Nanobody variants against a Crp/Fnr family transcriptional regulator

The target is a Crp/Fnr family transcriptional regulator from Burkholderiales.

Target sequence: MPNRIIDDIDKVALLKQSWLEGYPDQVVEDAAACASLRAVEDGTLLHARGAEADGFYTIARGAVRFTRTTADGHATTIAVLDAPSCFGEISLFDGLPRSHDGHASGPTVLLFHAKTDFQRLLARHPAIYECFAKMLCLRLRTTFDLVEEAATAPLPQRLARRMLELAHIAPSAMNVATLARGREVPLTQEELGHLLGKSRQSIAKLLRQWEQNGLVKTKYGRVSIRQPQSLGRIAYPERTTVQRKAAPSMSHDTRDDKDSP

Starting nanobody sequence: QLQLVESGGGLVQAGGSLRLSCTASGRAWVMGWFRQGPGKEREFVAKIWANGSSTYYADSVKGRFTISRDNAKNTLYLQMNSLKSEDTAVYYCAARFPRGLFSPNRYSSWGKGTRVTVSS

Folding the sequences together gives this model.
């Protein structure tokens, strides 16, 4: 039953693992005291685009997929957040309606702060605003990177990057040649198409090529990563001297550098 | 290939001090220290953001421990003063790197740990 799963959730521990990591115990206890747990089924609507904000959410288990409907009637995935991520703060800060639909992706447990309780919590503990400032900086920089990627990177690189990211395979873990069981990507091939602005058929064609070479395994419209090292080389090709028309350069976070169609 | 290597652990008497170091192979967005005492779950100790000045501490160590980082050397430090027996644990260095909108906001790299034993 969902209630047994909720009963095992420690709200203080969740908040300490999430947006209140490193905050005084009193702040975390106050935040936990004004929040309630909810268990929801796959596909449950949590945010409706255009709706007034109801409160703030922290994911205890599972995931939430955020979408917008495009002009051609397809839902485009904007973001997928999983535990222990949080969301819903933007509309509470700026007073504008929700900008996206949000649905539970699989069975999900959420910690909910009603709007008025969230506002009172922040008024009592203004230091909490710093964590949201840092979080929004991170999300903004990520958005800049995604805009650049969409303008400059070919589909194989973009698909590989999204798959590794969604499967929680860090760049440092991309030195693993083969995963015995594989690591499942938590989106279908169709959803990956919507995320990348491509048809499911385009995604399936590329995944078939990768499957023939052992990089991934597909089943029931889903995909698992088998060779994170090989996929990582597609996602983050080293700069090469294909022709000496452009200078080689290096990757920054993991180290170094090095060109393009 | 980002790696985190801790050092500086050891045996110290209560009231004493130790300085832990963690060398990273690249610059991290957030670096932190965690610890796991005997029979306990891993717990947060301190973290520091890339700006070097945004620091956060668990209540149990605030005032006694100081986290710092040297971005030129990609090195994280934890100065531990006024040590108590309850500080006995394996201390882990952890790092969080920038991630896309579709990743969880969590530490992606962990060291193997360095043991600190505080004797009375």
């Amino acid at each position: 039953m969902p209630n047994r799963i909720i009963d095992d959730i420690d709200k203080v521990a969740l908040l300490k693992q999430s947006w209140l990591e490193g905050y005084p115990d009193q702040v975390v206890e106050d935040a936990a005291a004004c929040a309630s747990l909810r268990a929801v089924e796959d596909g449950t609507l949590l945010h409706a685009r255009g709706a007034e904000a109801d409160g703030f959410y922290t994911i205890a288990r599972g995931a939430v997929r955020f979408t917008r409907t495009t002009a051609d009637g397809h839902a485009t995935t904007i973001a997928v957040l999983d535990a222990p991520s949080c969301f819903g703060e933007i509309s509470l800060f700026d007073g504008l309606p929700r900008s996206h639909d949000g649905h539970a992706s699989g069975p999900t447990v959420l910690l909910f702060h009603a709007k008025t309780d969230f506002q009172r919590l922040l008024a009592r503990h203004p230091a909490i605003y710093e964590c949201f400032a840092k979080m929004l900086c991170l999300r903004l920089r990520t958005t800049f990177d995604l805009v650049e990627e969409a303008a400059t990177a070919p589909l194989p690189q973009r698909l590989a990057r999204r798959m590794l990211e969604l499967a929680h395979i860090a760049p440092s873990a991309m030195n693993v040649a083969t995963l015995a069981r594989g690591r499942e990507v938590p989106l279908t091939q169709e959803e990956l198409g919507h995320l990348l602005g491509k048809s499911r058929q385009s995604i399936a064609k590329l995944l078939r090529q990768w499957e023939q070479n052992g990089l991934v395994k597909t089943k029931y419209g889903r995909v698992s990563i088998r060779q994170p090292q090989s996929l990582g080389r597609i996602a983050y090709p080293e700069r090469t001297t294909v022709q000496r028309k452009a200078a080689p350069s290096m990757s920054h976070d993991t180290r170094d550098d090095k060109d393009s169609p | 290939q980002l790696q985190l290597v801790e050092s500086g652990g050891g045996l110290v008497q209560a009231g004493g001090s130790l300085r832990l170091s963690c060398t990273a192979s690249g610059r991290a967005w957030v670096m932190g220290w965690f610890r796991q005492g005997p029979g306990k779950e891993r717990e947060f100790v301190a973290k520091i953001w890339a700006n070097g000045s945004s620091t956060y501490y668990a209540d149990s160590v605030k005032g006694r421990f100081t986290i710092s980082r040297d971005n030129a050397k990609n090195t994280l430090y934890l100065q531990m003063n006024s040590l108590k027996s309850e500080d006995t644990a394996v201390y882990y260095c952890a790092a969080r790197f920038p991630r896309g909108l579709f990743s969880p906001n969590r530490y992606s790299s962990w060291g193997k740990g360095t043991r600190v034993t505080v004797s009375s």

All structures and binding outcomes described here come from prediction, and none has been measured.

1. The first mutant carries F102V. In the starting design, which serves as the baseline, binder Phe102 lies against target Ile78, Ala79, Glu165 and Leu166. The edit is predicted to be tolerated, without benefit, and is not kept. The nanobody shifts, valine reaches only Glu165, and binder Arg106 gains a salt bridge to target Asp82, which may compensate for the lost packing.

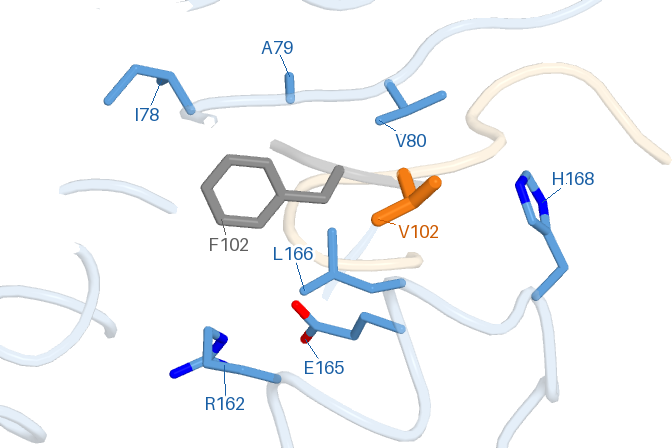
F102V, with the old side chain in gray, the new one in orange and target residues, including Ile78, Ala79, Glu165 and Leu166, in blue. Only one of the repeated predictions is pictured each time, with dashes for its possible hydrogen bonds; the discussion ignores those that don't recur across predictions.

2. K47R and F102L are made together. Binder Lys47 forms a salt bridge with target Glu21, while binder Phe102 covers the patch just described. The mutant comes out far behind in the prediction, and the baseline stands. No reliable placement of the nanobody emerges, so contacts cannot explain the loss or assign it to either edit.

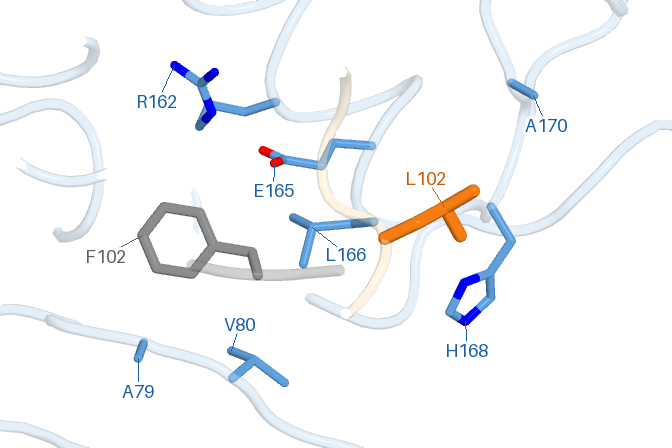
F102L, overlaid on the baseline pose, near target Ala79, Val80, Glu165 and Leu166.

3. G26D alters a binder glycine with no lasting target contact, and Y107F removes the hydroxyl from a tyrosine that rests against target Glu21 and hydrogen-bonds to it. The pair is predicted to weaken binding and is dropped. The modelled complex is too uncertain to interpret. Loss of the hydrogen bond is a plausible cause, although the new aspartate could also contribute.

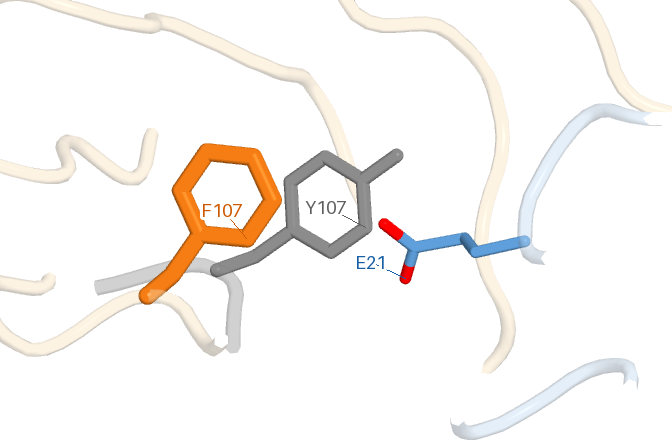
Y107F beside target Glu21.

4. N105F places an aromatic ring at binder Asn105, which has no consistent partner on the target. This edit is predicted to boost binding, and the mutant becomes the baseline. Phe105 settles against target Ser18, Trp19, Ser85, Cys86 and Met135, while the nanobody repositions and its Phe102 leaves target Ile78. The gain probably comes from burying the ring against aromatic and sulfur-containing side chains, a surface that a small polar amide covers poorly.

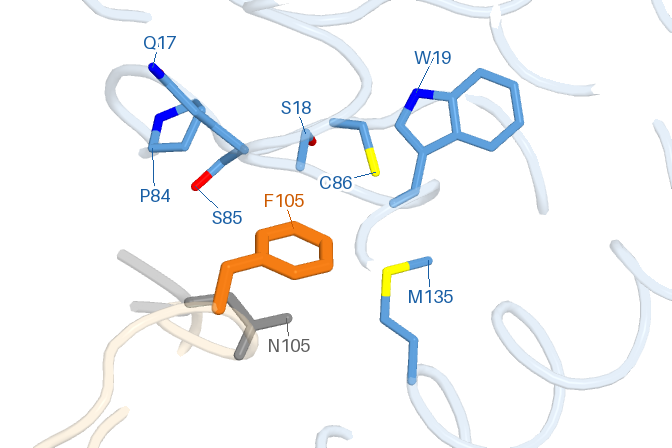
N105F among target Ser18, Trp19, Ser85, Cys86 and Met135.

5. Y56M and Y107W replace two binder tyrosines. Tyr56 touches target Gly22 and Tyr23 and hydrogen-bonds to Glu130, and Tyr107 hydrogen-bonds to target Glu21. The mutant comes out level in the prediction, so neither edit is retained. Methionine preserves the packing but loses the bond to Glu130, suggesting that this bond is dispensable here. Tryptophan keeps both packing and hydrogen bonding with Glu21, presumably because its indole NH can donate in place of the hydroxyl.

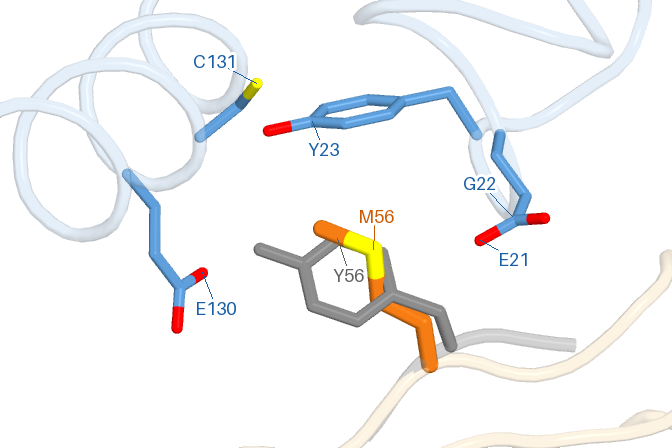
Y56M near target Gly22, Tyr23 and Glu130.

6. F102L and S103N alter neighboring loop positions. In the current baseline, binder Phe102 contacts target Ala79, Leu81 and Arg139, with a backbone hydrogen bond to Ser85, and binder Ser103 only grazes target His168. Together the edits are predicted to improve binding, and both are carried forward. In a shifted pose, Leu102 meets target Val80, Glu165 and Leu166, and Asn103 hydrogen-bonds to the backbone of target Ala83. Either a better hydrophobic fit or the longer reach of the amide could be responsible.

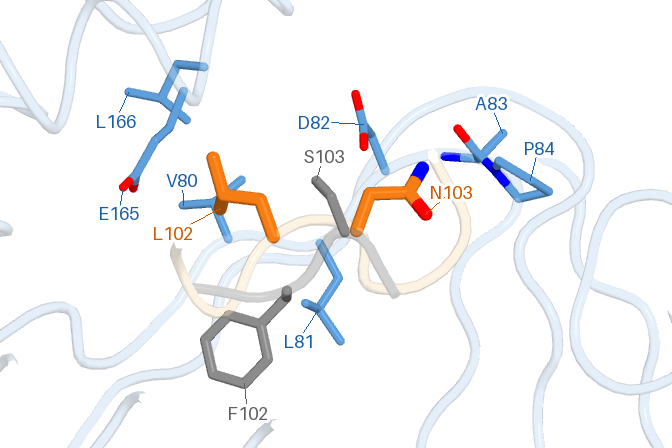
F102L and S103N with target Val80, Ala83, Glu165 and Leu166.

7. The next mutant combines K47A with S108T. Binder Lys47 holds target Glu21 through packing, a salt bridge and a hydrogen bond to the glutamate's backbone, whereas binder Ser108 merely brushes target Ala170 and Pro171. The combination is predicted to be severely damaging and is discarded. Neither new residue keeps a stable contact. As the nanobody moves, its Leu102 leaves target Val80 and its Tyr56 gains a hydrogen bond to target Lys134. Removal of the lysine's charge and reach is the likelier cause, though the edits are not separated.

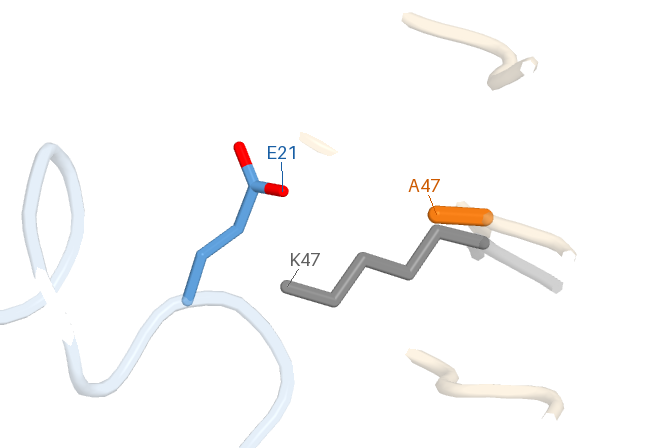
K47A beside target Glu21.

8. G100L adds a side chain where binder Gly100 makes marginal contact with target Thr142 and Glu165, and F105N removes the ring lying against target Trp19, Met135 and their neighbors. The pair is predicted to diminish binding, leaving the baseline in place. Leu100 reaches target Thr142 and Leu146, but Asn105 retains only target Ser18. The pose also shifts, separating binder Leu102 from target Val80 and binder Asn103 from target Ala83. The result fits the value of Phe105 seen in mutant 4, although replacing a flexible glycine may carry its own cost.

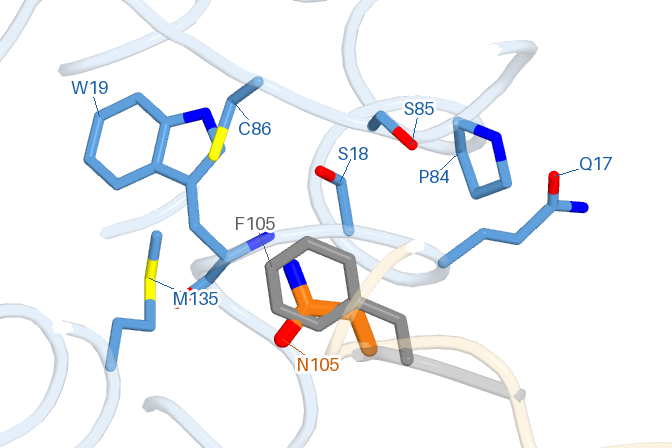
F105N among target Ser18, Trp19, Ser85, Cys86 and Met135.

9. Y107F is now made alone, deleting the hydroxyl of the binder tyrosine that hydrogen-bonds to target Glu21. It is predicted to impair binding greatly and is rejected. Phenylalanine scarcely reaches Glu21, and a new salt bridge from binder Arg106 to target Asp82 does not make up the difference. Since tryptophan is tolerated in mutant 5, this position appears to need a hydrogen-bond donor that reaches the glutamate, which a ring alone cannot supply.

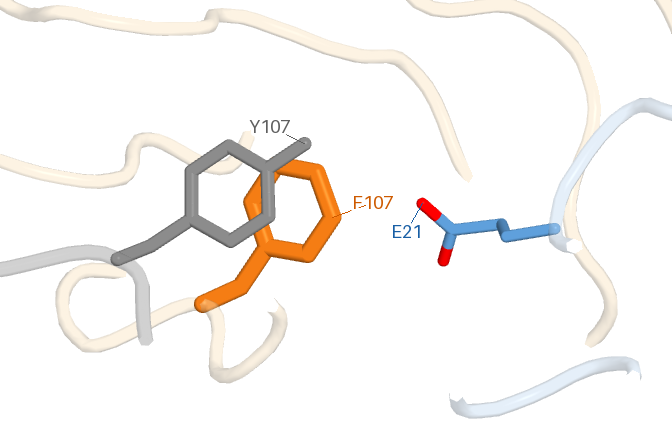
Y107F with target Glu21.

10. W49F and R99F introduce two phenylalanines. Binder Trp49 rests on target Lys134, and binder Arg99 on target Tyr236. The mutant comes out ahead in the prediction and becomes the baseline. Phe49 stays on Lys134, while Phe99 takes up a different patch, formed by target Glu165, Ala170 and Pro171. Binder Gln1 also gains a backbone-to-backbone hydrogen bond with Pro171 and contact with target Ser172. Nonpolar packing on this target loop may explain the gain, but neither edit is tested alone.

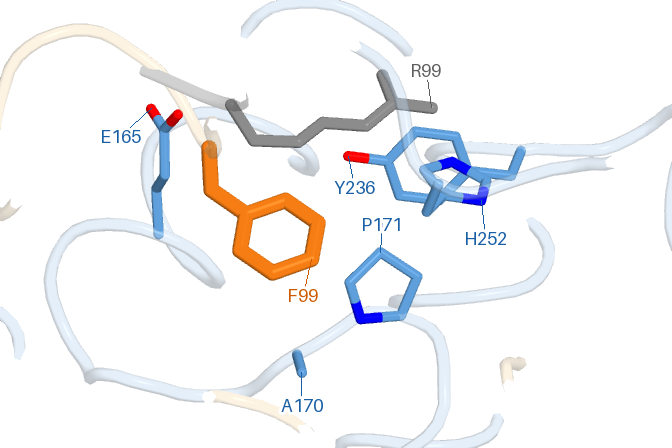
R99F with target Glu165, Ala170, Pro171 and Tyr236.

11. R96K exchanges one positive residue for another at binder Arg96, which in this baseline only skims target Glu21. Predicted binding is essentially unchanged, and arginine stays. Lysine is equally peripheral to Glu21. Elsewhere, binder Asn103 gains hydrogen bonds to target Asp82, while binder Pro98 and Phe99 lose contact with target Leu138 and Glu165, respectively. These changes may roughly cancel.

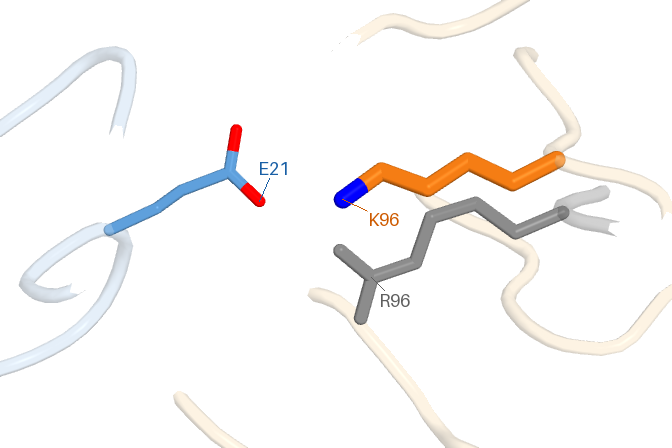
R96K near target Glu21.

12. N103R and Y107H replace two hydrogen-bonding binder residues: Asn103, which engages the backbone of target Ala83, and Tyr107, which engages target Glu21. The edits are predicted to weaken binding sharply and are not kept. Arg103 forms a salt bridge with target Asp82 and a hydrogen bond with target His168, but His107 hardly contacts Glu21. Histidine can donate a hydrogen bond, yet is probably too short to do so here. That reading agrees with mutant 9, without excluding a cost from the arginine.

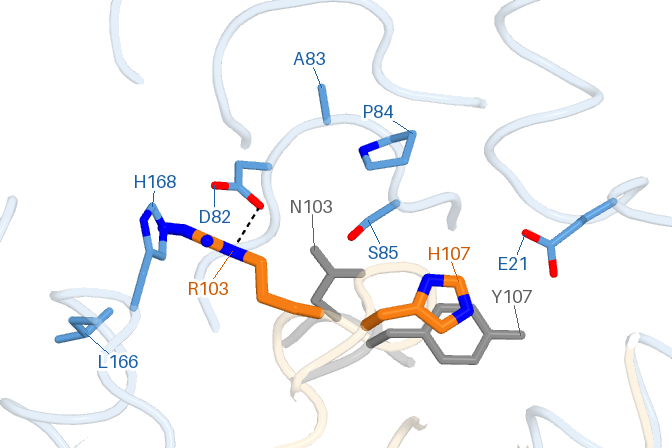
N103R and Y107H with target Glu21, Asp82, Ala83 and His168.

13. K47R, on its own, preserves the charge of the binder lysine that engages both the side chain and backbone of target Glu21. In the prediction this mutant falls far behind the baseline, so lysine remains. Arginine keeps the salt bridge and the hydrogen bond, but no longer packs against Glu21, and the pose shifts. The contacts only partly explain so large a loss. The bulkier guanidinium group may fit poorly where lysine sits closely.

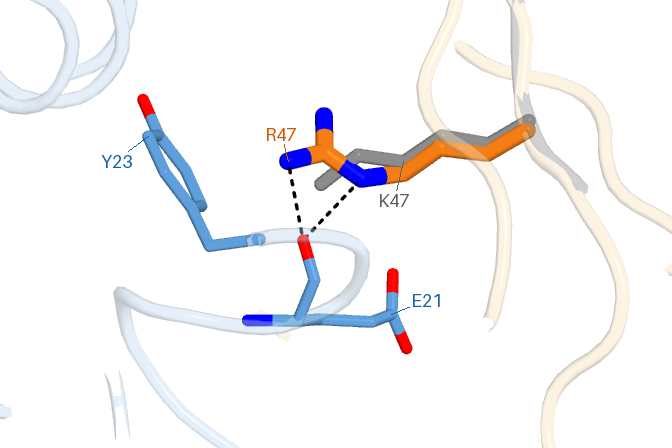
K47R near target Glu21 and Tyr23.

14. L102Y puts an aromatic residue where binder Leu102 meets target Val80, Glu165 and Leu166. The edit is predicted to be tolerated but brings no advantage, and leucine is retained. Tyrosine lies instead against target Ala79 and Leu81, much as phenylalanine does before mutant 6. This largely hydrophobic surface seems to offer more than one workable packing arrangement.

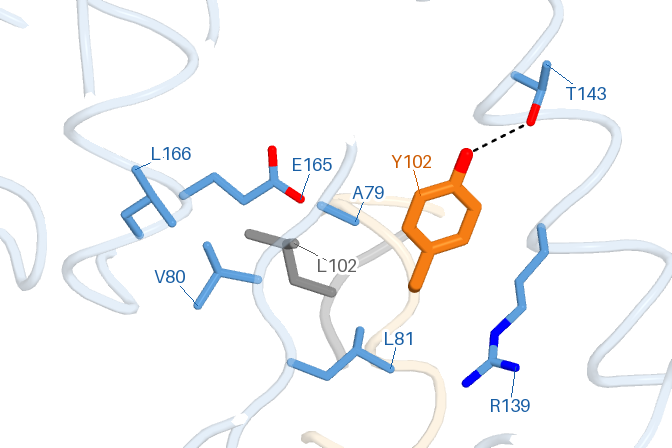
L102Y among target Ala79, Val80, Leu81, Glu165 and Leu166.

15. K47R is paired with F97Y. Binder Lys47 grips target Glu21 as before, and binder Phe97 has no persistent target contact. The mutant is predicted to diminish binding substantially, and the baseline holds. Tyr97 also finds no steady partner, while Arg47 keeps only the salt bridge. The nanobody shifts, drawing its Phe44 off Glu21 and its Gln1 off target Pro171 and Ser172. Given mutant 13, arginine alone could account for the loss.

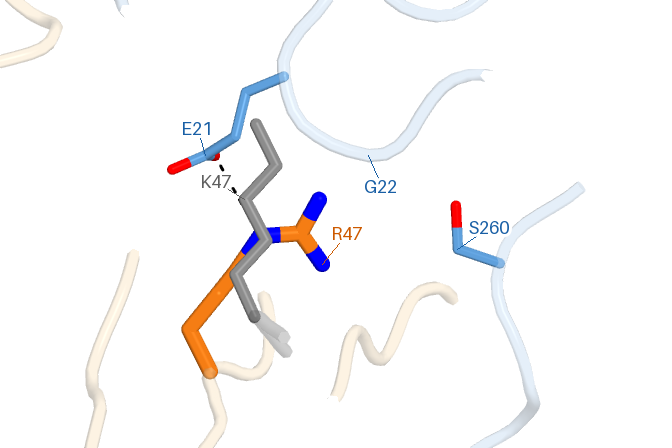
K47R near target Glu21 and Gly22.

The best design overall is mutant 10, which carries W49F, R99F, F102L, S103N and N105F. It comes out far ahead of the starting design in the prediction, and its interface is modelled with confidence.

Final sequence: QLQLVESGGGLVQAGGSLRLSCTASGRAWVMGWFRQGPGKEREFVAKIFANGSSTYYADSVKGRFTISRDNAKNTLYLQMNSLKSEDTAVYYCAARFPFGLLNPFRYSSWGKGTRVTVSS

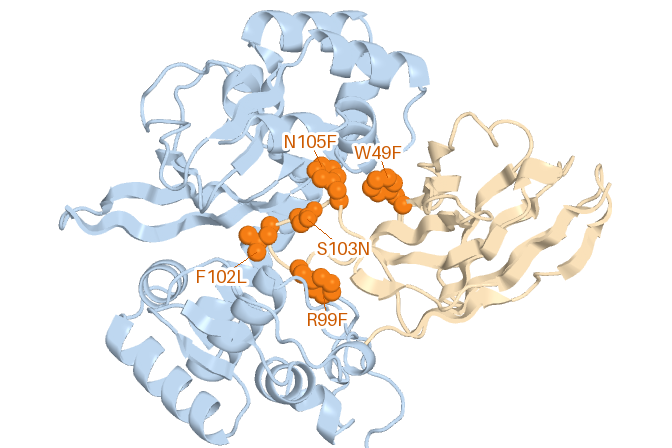
The final complex, with the target in pale blue, the binder in pale orange and side chains that differ from the start as orange spheres.

The predictions favor a binder that holds target Glu21 closely, using lysine at position 47 and a long aromatic hydrogen-bond donor at 107, either tyrosine or, apparently, tryptophan. They also favor phenylalanine at binder position 105, against the target patch around Trp19 and Cys86. Binder Leu102 with Asn103, and Phe49 with Phe99, are predicted to be advantageous as pairs, placing nonpolar side chains on target Val80, Leu166 and Pro171 and an amide on the backbone of Ala83. Binder position 102 accepts hydrophobic side chains of several sizes, and positions 56 and 96 show some latitude.

The edits to avoid are arginine, and probably alanine, at binder position 47, phenylalanine, and probably histidine, at 107, and a return to asparagine at 105. A new salt bridge to target Asp82 never accompanies a predicted gain. Around target Glu21, the predictions favor exact reach and hydrogen bonding over a simple match of charge or aromatic character.